Nanobody design against a lipocalin/cytosolic fatty-acid-binding domain protein from Rhabditophanes sp. KR3021

Target sequence: MEAFEGSWVNPEIVNFEEYMKACGVSYVVRKLAANMKDKAIFVLYDAKRGKFTSESTFKNQSNEFILDEECVIETADGRKFYATFTFENGVLVERQRPFKDGGIPSTVWREVKGNKLIITLEAAGVKAIRTYTKQQ

Starting nanobody (VHH, 118 residues): QVQLVESGGGLVQAGGSLRLSCAASGSISIIDIMGWYRQAPGKERELVAAIDIDEGETYYADSVKGRFTISRDNAKNTVYLQMNSLKPEDTAVYYCAAFSLREGKIYWGQGTQVTVSS

Modelled complex:
């Protein structure tokens, strides 16, 4: 997981508004979140624990995790989940289980390739991709 | 360019009410969403409420749902935040914001202080 450490900027965004729509995110929040680029910041405390931060003019949001332990996370658009993070073949996998009945589960894959952070998000058969570049 | 002028802040006792106003001027046609952020000392700025200018759909943070109401007067290009049942935790500088989605940009007011005493 050491490759994730640092700051990641200038995301190239594909299909994220449709992903949020599939997740039941409100129209106002979708418009605000879909068009605001963020800075993604990863702090790794040790081999199993870390923090992910998104900084943008829409909202700043931080979440901590421990690999293989279910935790509570809140997305920048205000949804809360029970999430389990696993590290599988160089990919950090976040599996989100909703708090509420009728909520939409989601899976997030994060992978570093060179100076790129590739984040793939899927819910209800809809995929989105956010590709960041490492901030020097 | 868009200019935002806030008013209505002040000191109020817990359980009381205040109404904030934000008048927009300049390039009004580029504004898609208006809203209110707040920032308490030592905390990050957070979105409190927002309204879609054309469709009127609203958003509220969980911490203010049922107590705060955002509304708009289209004729005056003004949005209001009615704050009821105020708590000391609502103490913050409140900023009006106007979002231009085509520009990917937020315009900010100068902020107005709201202080809720216990």
């Amino acid at each position: 997981m050491e490759a994730f450490e640092g700051s990641w900027v200038n995301p190239e965004i594909v299909n994220f508004e449709e992903y949020m729509k599939a997740c039941g995110v409100s129209y106002v929040v979708r418009k605000l979140a879909a068009n605001m680029k963020d800075k993604a910041i990863f702090v790794l405390y040790d081999a199993k624990r870390g923090k992910f931060t998104s900084e943008s003019t829409f909202k700043n949001q931080s979440n901590e995790f421990i690999l293989d332990e279910e935790c509570v996370i809140e997305t920048a658009d205000g949804r809360k989940f029970y999430a389990t993070f696993t590290f599988e073949n160089g990919v950090l996998v976040e599996r989100q289980r909703p708090f509420k009945d009728g909520g939409i589960p989601s899976t997030v894959w994060r992978e570093v390739k060179g100076n790129k952070l590739i984040i793939t998000l899927e819910a209800a058969g809809v995929k989105a991709i956010r590709t960041y570049t490492k901030q020097q | 360019q868009v200019q935002l002028v806030e008013s209505g802040g002040g000191l109020v006792q817990a359980g009381g009410s205040l109404r904030l106003s934000c008048a927009a001027s300049g390039s009004i046609s580029i504004i898609d969403i208006m809203g209110w952020y707040r920032q308490a000392p030592g905390k990050e700025r957070e979105l409190v409420a927002a309204i879609d200018i054309d469709e009127g759909e609203t958003y509220y943070a969980d911490s203010v749902k049922g107590r705060f109401t955002i509304s708009r007067d289209n004729a005056k290009n003004t949005v209001y935040l009615q704050m009821n049942s105020l708590k000391p935790e609502d103490t913050a500088v409140y900023y009006c914001a106007a979002f231009s989605l085509r520009e990917g940009k937020i315009y900010w007011g100068q902020g107005t202080q709201v202080t809720v005493s216990s």

The site on the target comprises helical residues Tyr27, Val28, Val29, Lys31, Leu32 and Asn35, loop residues Ser26, Met36, Lys37, Thr57 and Phe58, and strand residue Asn60. Numbering is sequential along each chain, with no antibody scheme applied. All structures and changes in binding are computed, and none is confirmed by measurement. Each mutant is made from the incumbent, the best design so far, and compared with it.

1. The swap p.Glu57Tyr, applied to the starting binder, yields a tighter predicted binder. In CDR2, Glu57 lies against target Tyr27 and Val28 and hydrogen-bonds to the Tyr27 backbone. Tyrosine keeps only the Tyr27 packing, while binder Asp52 gains contact with Tyr27, and binder Leu101 with target Leu32 and Asn35. An aromatic ring probably suits this nonpolar patch better than a carboxylate. The mutant becomes the incumbent.

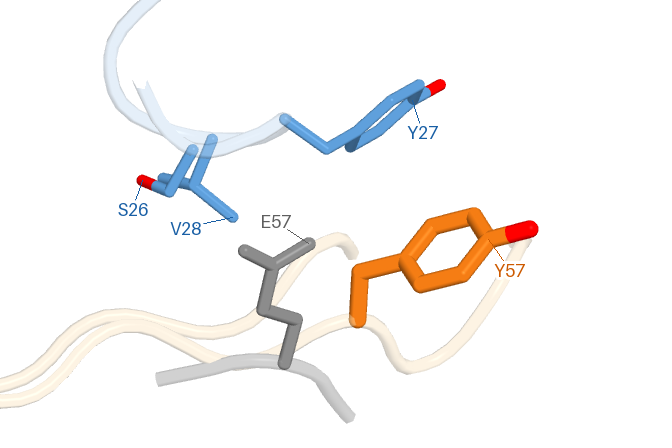
The swap p.Glu57Tyr beside target Ser26, Tyr27 and Val28, with the old side chain gray, the new one orange and target residues blue. The close-ups each come from a single predicted structure, whose polar contacts are dashed; the discussion ignores those that don't recur across predictions.

2. As a variant of the incumbent, p.Ile33Val with p.Asp52Tyr and p.Tyr57Lys is predicted to be a much weaker binder. The incumbent's CDR1 Ile33 covers target Val28 and Leu32, and its Asp52 and Tyr57 meet target Tyr27. The mutant cannot be placed reliably, so its contacts are unknown and no single swap can be blamed.

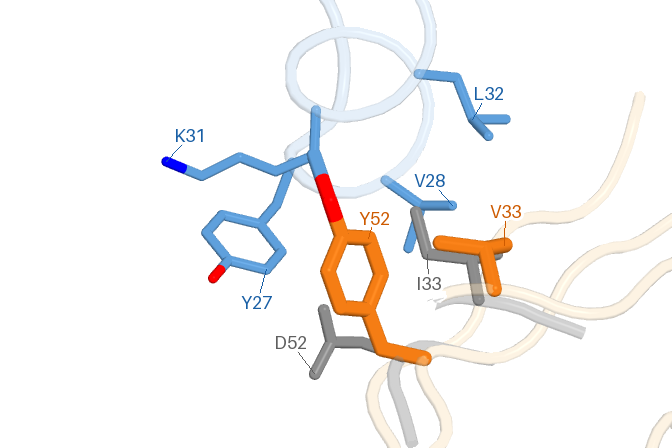
The swaps p.Ile33Val and p.Asp52Tyr, with target Tyr27, Val28, Lys31 and Leu32.

3. Predicted effect on affinity of p.Glu55Leu, p.Ser100Thr and p.Leu101Asn: strongly detrimental. In CDR3, Leu101 rests on target Lys31, Leu32 and Asn35, whereas polar asparagine only grazes Lys31, a plausible source of the loss. Binder position 100 drops its faint contact with target Met36, and framework Tyr37 loses its hydrogen bond to the target Phe58 backbone. New packing of binder Leu55 against target Tyr27 does not compensate.

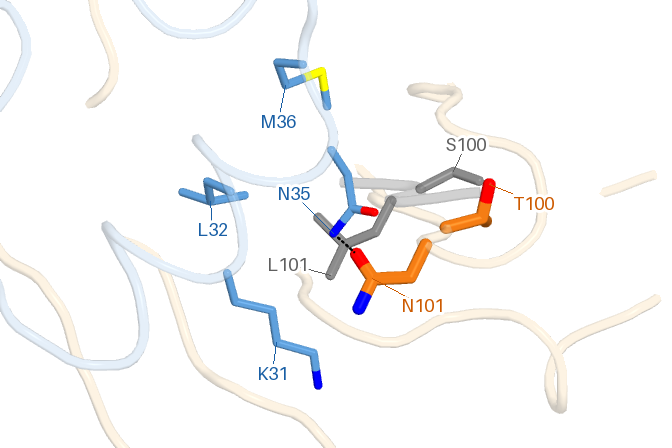
The swaps p.Leu101Asn and p.Ser100Thr, with target Lys31, Leu32, Asn35 and Met36.

4. Carrying p.Lys105Arg and p.Ile106Val, the binder forms a stronger modelled interaction than the incumbent does. Both CDR3 swaps are conservative. Valine sits against target Thr57 as isoleucine does, and arginine brushes target Met36, where lysine brushes both Met36 and Thr57. These contacts do not explain the gain. Both swaps are carried forward.

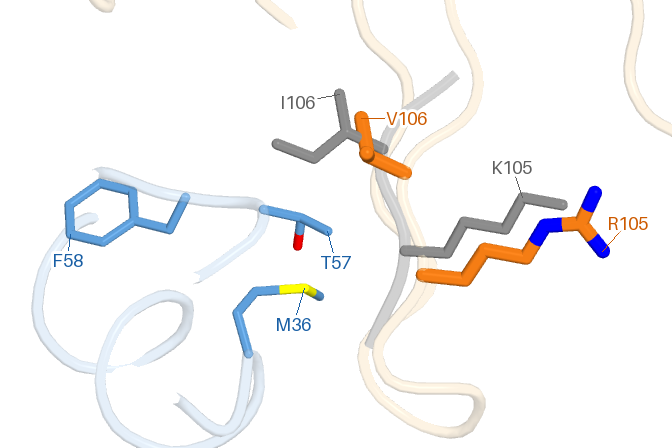
The swaps p.Ile106Val and p.Lys105Arg, with target Met36, Thr57 and Phe58.

5. Applying p.Ile33Thr, p.Asp52Glu and p.Leu101Arg yields a far looser predicted binder, with an uncertain placement. The swaps lengthen the acid beside target Tyr27 and replace two hydrophobic residues that face the helix. Threonine may be too polar for target Val28 and Leu32, and arginine may be repelled by target Lys31.

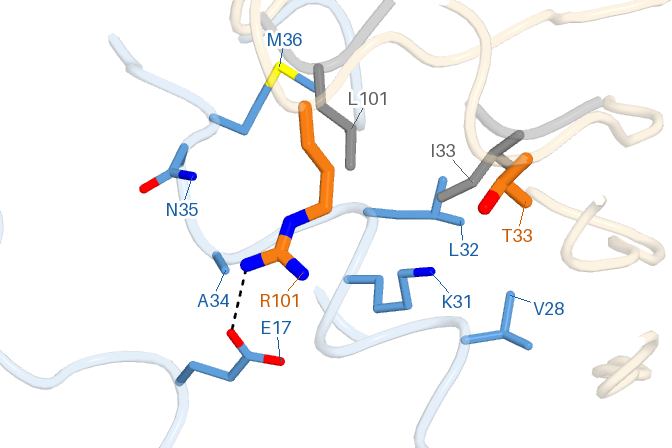
The swaps p.Leu101Arg and p.Ile33Thr, with target residues including Val28, Lys31, Leu32 and Asn35.

6. The p.Tyr57Ser variant of the incumbent is expected to be a weaker binder. Serine still meets target Tyr27, and binder Glu55 now does too, but a small hydroxyl side chain offers much less surface than a ring. This lone swap suggests that the amount of cover matters here.

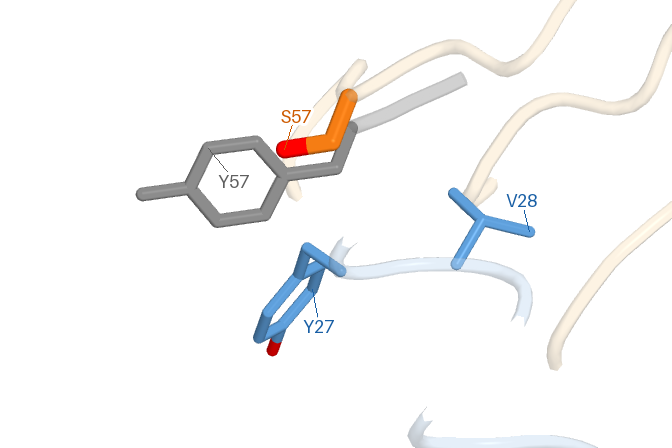
The swap p.Tyr57Ser, with target Tyr27 and Val28.

7. Computed effect on affinity of p.Tyr57Ser with p.Glu103Arg: detrimental. Tyrosine's packing against target Tyr27 gives way to glancing contacts with Tyr27 and Val28. CDR3 position 103 has no lasting target contact with either charge, and the result resembles that of the serine swap alone.

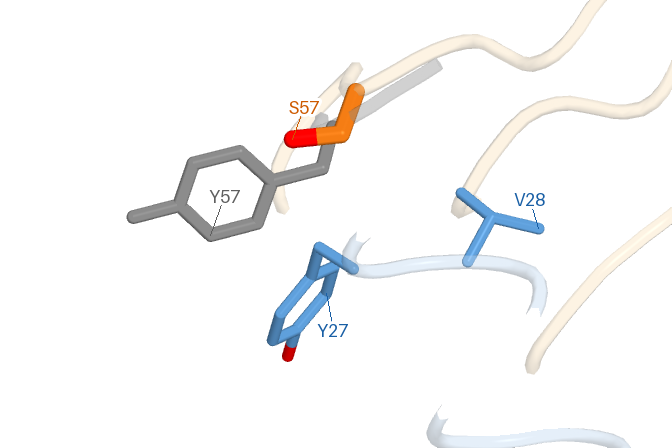
The swap p.Tyr57Ser in the double mutant, with target Tyr27 and Val28.

8. With p.Ile33Leu and p.Arg105Tyr, the binder's predicted interaction is weaker than the incumbent's. Leucine keeps target Val28 but loses Leu32, while binder position 105 only skims target Met36 either way. Isoleucine's branching may fit the helix better, although the swaps are not separated.

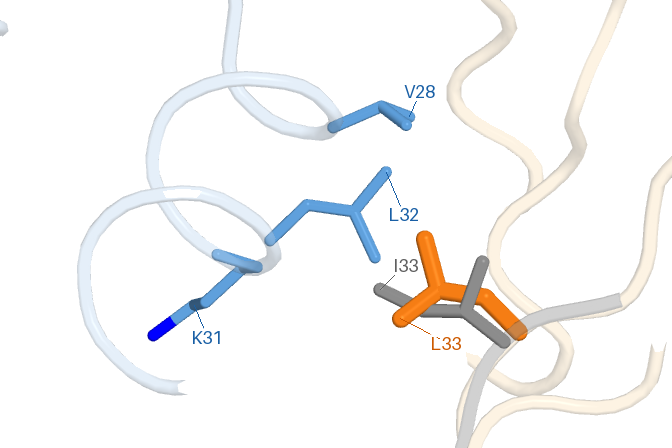
The swap p.Ile33Leu, with target Val28, Lys31 and Leu32.

9. Together, p.Thr58Leu, p.Tyr59Lys and p.Leu101Ser yield a much looser binder in the model, and no dependable complex emerges. The incumbent's CDR2 Thr58 is marginal, but its Tyr59 covers target Val28 and Val29, and its Leu101 meets target Lys31 and Asn35. Replacing both with polar residues plausibly strips away too much hydrophobic surface.

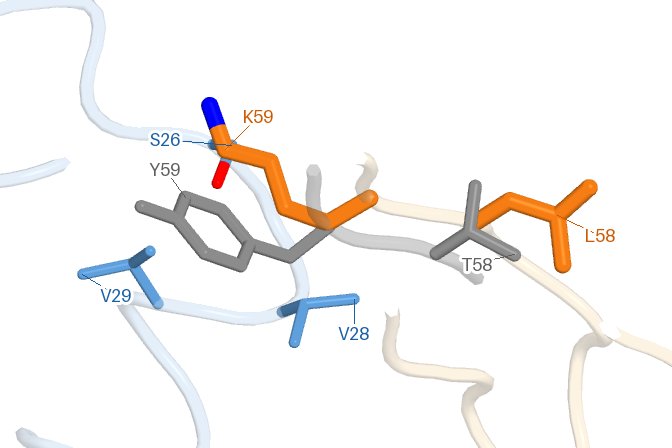
The swaps p.Tyr59Lys and p.Thr58Leu, with target Ser26, Val28 and Val29.

10. As a variant of the incumbent, p.Ile28Val with p.Ser100Asp and p.Gly104Glu is a stronger predicted binder. CDR3 Gly104 only skims target Asn35 and Met36, whereas glutamate lies along target Lys37 and forms a salt bridge with it. Binder Leu101 also gains target Met36. Neither the new CDR1 Val28 nor Asp100 holds a steady contact, so the charge pair is the likeliest cause, though it is not isolated. All three swaps enter the incumbent.

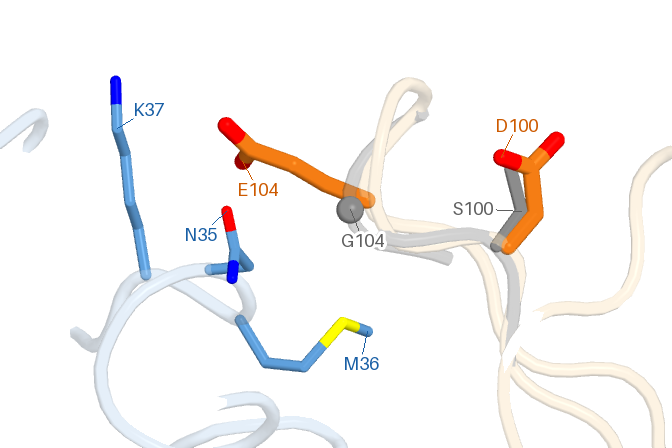
The swaps p.Gly104Glu and p.Ser100Asp, with target Asn35, Met36 and Lys37.

11. Expected effect on affinity of p.Tyr57Gly, p.Glu104Gly and p.Arg105Leu: strongly detrimental. The glycines remove the binder's ring from target Tyr27 and its salt bridge to target Lys37, and binder Leu101 loses target Met36. Position 105 stays peripheral, so the two missing side chains probably account for the drop.

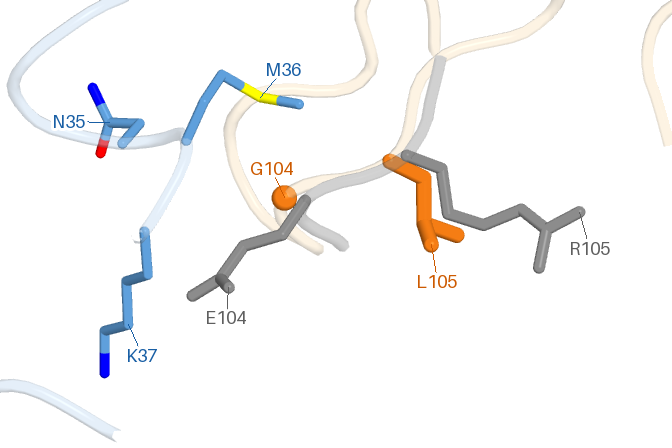
The swaps p.Glu104Gly and p.Arg105Leu, with target Asn35, Met36 and Lys37.

12. Carrying p.Tyr57His and p.Glu104Asp, the binder forms a far weaker computed interaction than the incumbent does. The smaller, more polar histidine ring still meets target Tyr27. Aspartate keeps the negative charge but loses the salt bridge to target Lys37, perhaps because it is one methylene shorter. Binder Phe99 and Leu101 also leave target Met36, and Leu101 trades target Asn35 for Leu32.

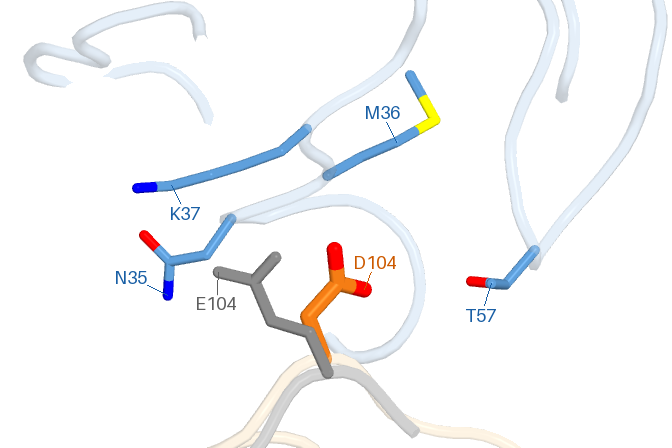
The swap p.Glu104Asp, with target Asn35, Met36, Lys37 and Thr57.

13. Applying p.Glu55Arg, p.Tyr57Ser and p.Glu104Gly yields a much looser predicted binder. Arginine settles against target Tyr27, but serine hardly reaches it, and glycine gives up the Lys37 salt bridge. The binder's Phe99 and Leu101 shift as in the previous mutant, which suggests that Glu104 may help seat CDR3.

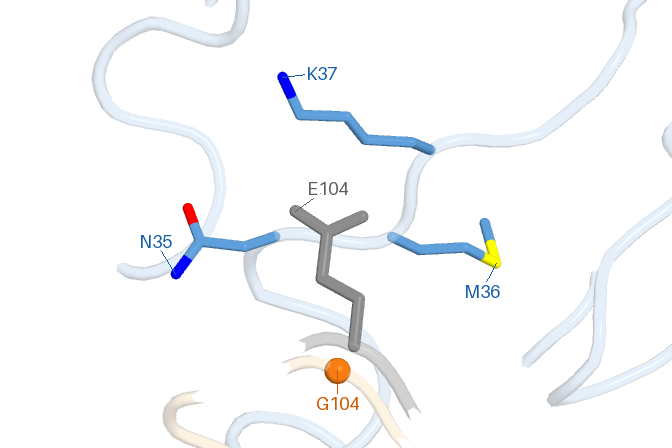
The swap p.Glu104Gly, with target Asn35, Met36 and Lys37.

14. The p.Leu101Ile variant of the incumbent is modelled as a weaker binder. Leucine spans target Lys31, Asn35 and Met36, while isoleucine meets Lys31 and Leu32. Binder Ile33 gains contact with Lys31 and binder Asp52 forms a salt bridge to it, without offsetting the loss. Since the two residues are isomers, shape appears to matter as well as hydrophobicity.

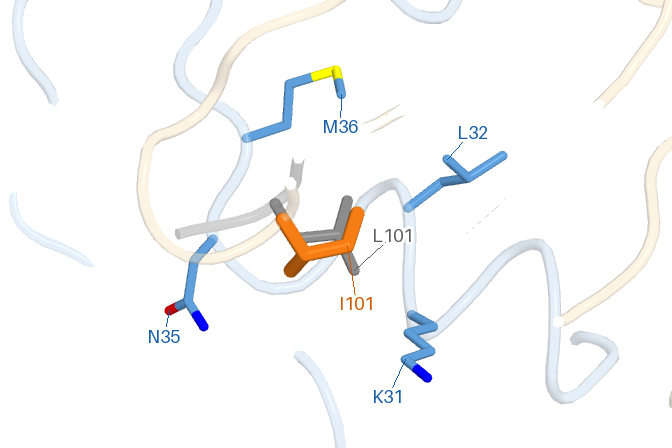
The swap p.Leu101Ile, with target Lys31, Leu32, Asn35 and Met36.

15. Predicted effect on affinity of p.Glu55Asp, p.Tyr59Leu and p.Leu101Val: strongly detrimental. The mutant's position on the target is uncertain. Binder Glu55 is marginal, so the likelier causes are losing the ring over target Val28 and Val29 and shortening the side chain that reaches target Asn35 and Met36.

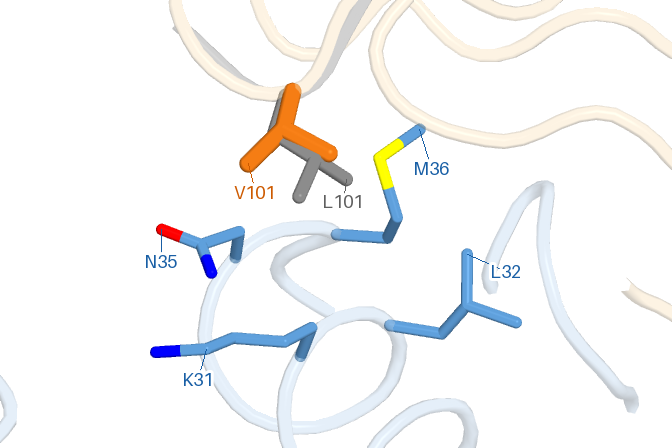
The swap p.Leu101Val, with the mutant laid onto the earlier design's pose beside target Lys31, Leu32, Asn35 and Met36.

16. With p.Tyr57Ser, p.Asp100Ser and p.Glu104Gly, the binder's expected interaction is far weaker than the incumbent's. Ser57 still meets target Tyr27, and Ser100 brushes target Met36. Glycine makes a backbone hydrogen bond to target Thr57, and binder Asp52 leaves Tyr27 to pair with target Lys31. These gains apparently cannot replace the ring, the Lys37 salt bridge and binder Leu101's contact with Met36.

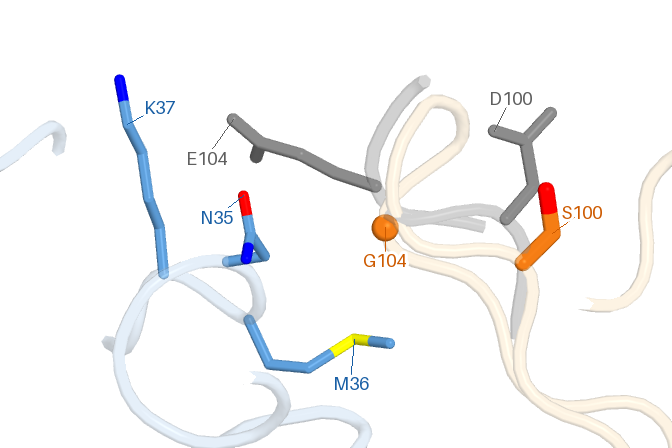
The swaps p.Glu104Gly and p.Asp100Ser, with target Asn35, Met36 and Lys37.

The best design overall is mutant 10, which carries p.Ile28Val, p.Glu57Tyr, p.Ser100Asp, p.Gly104Glu, p.Lys105Arg and p.Ile106Val. It is predicted to bind far better than the starting nanobody, and its interface is modelled with confidence.

Final sequence: QVQLVESGGGLVQAGGSLRLSCAASGSVSIIDIMGWYRQAPGKERELVAAIDIDEGYTYYADSVKGRFTISRDNAKNTVYLQMNSLKPEDTAVYYCAAFDLREERVYWGQGTQVTVSS

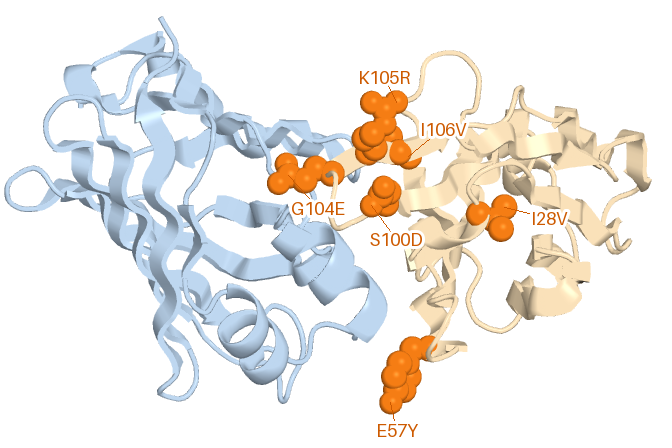
The whole final complex, with the target pale blue, the binder pale orange and side chains that differ from the start as orange spheres.

For this target, the predictions favor well-fitted nonpolar cover of the helical surface. That means binder Tyr57, supported by Asp52, against target Tyr27; binder Tyr59 over Val28 and Val29; and binder Ile33 over Val28 and Leu32. In CDR3, Phe99 covers target Leu32 and Met36, Leu101 spans Lys31, Asn35 and Met36, and Val106 meets Thr57. At binder position 104 they favor an acid long enough to pair with target Lys37. Framework Tyr37 and Leu47 hold target Phe58, by a hydrogen bond to its backbone and by packing respectively.

The predictions argue against serine at binder position 57 and isoleucine at 101, each tested alone. On the evidence of combined swaps, they also discourage polar or shorter residues at 33 and 101, leucine at 33, loss of the ring at 59, and glycine or aspartate at 104.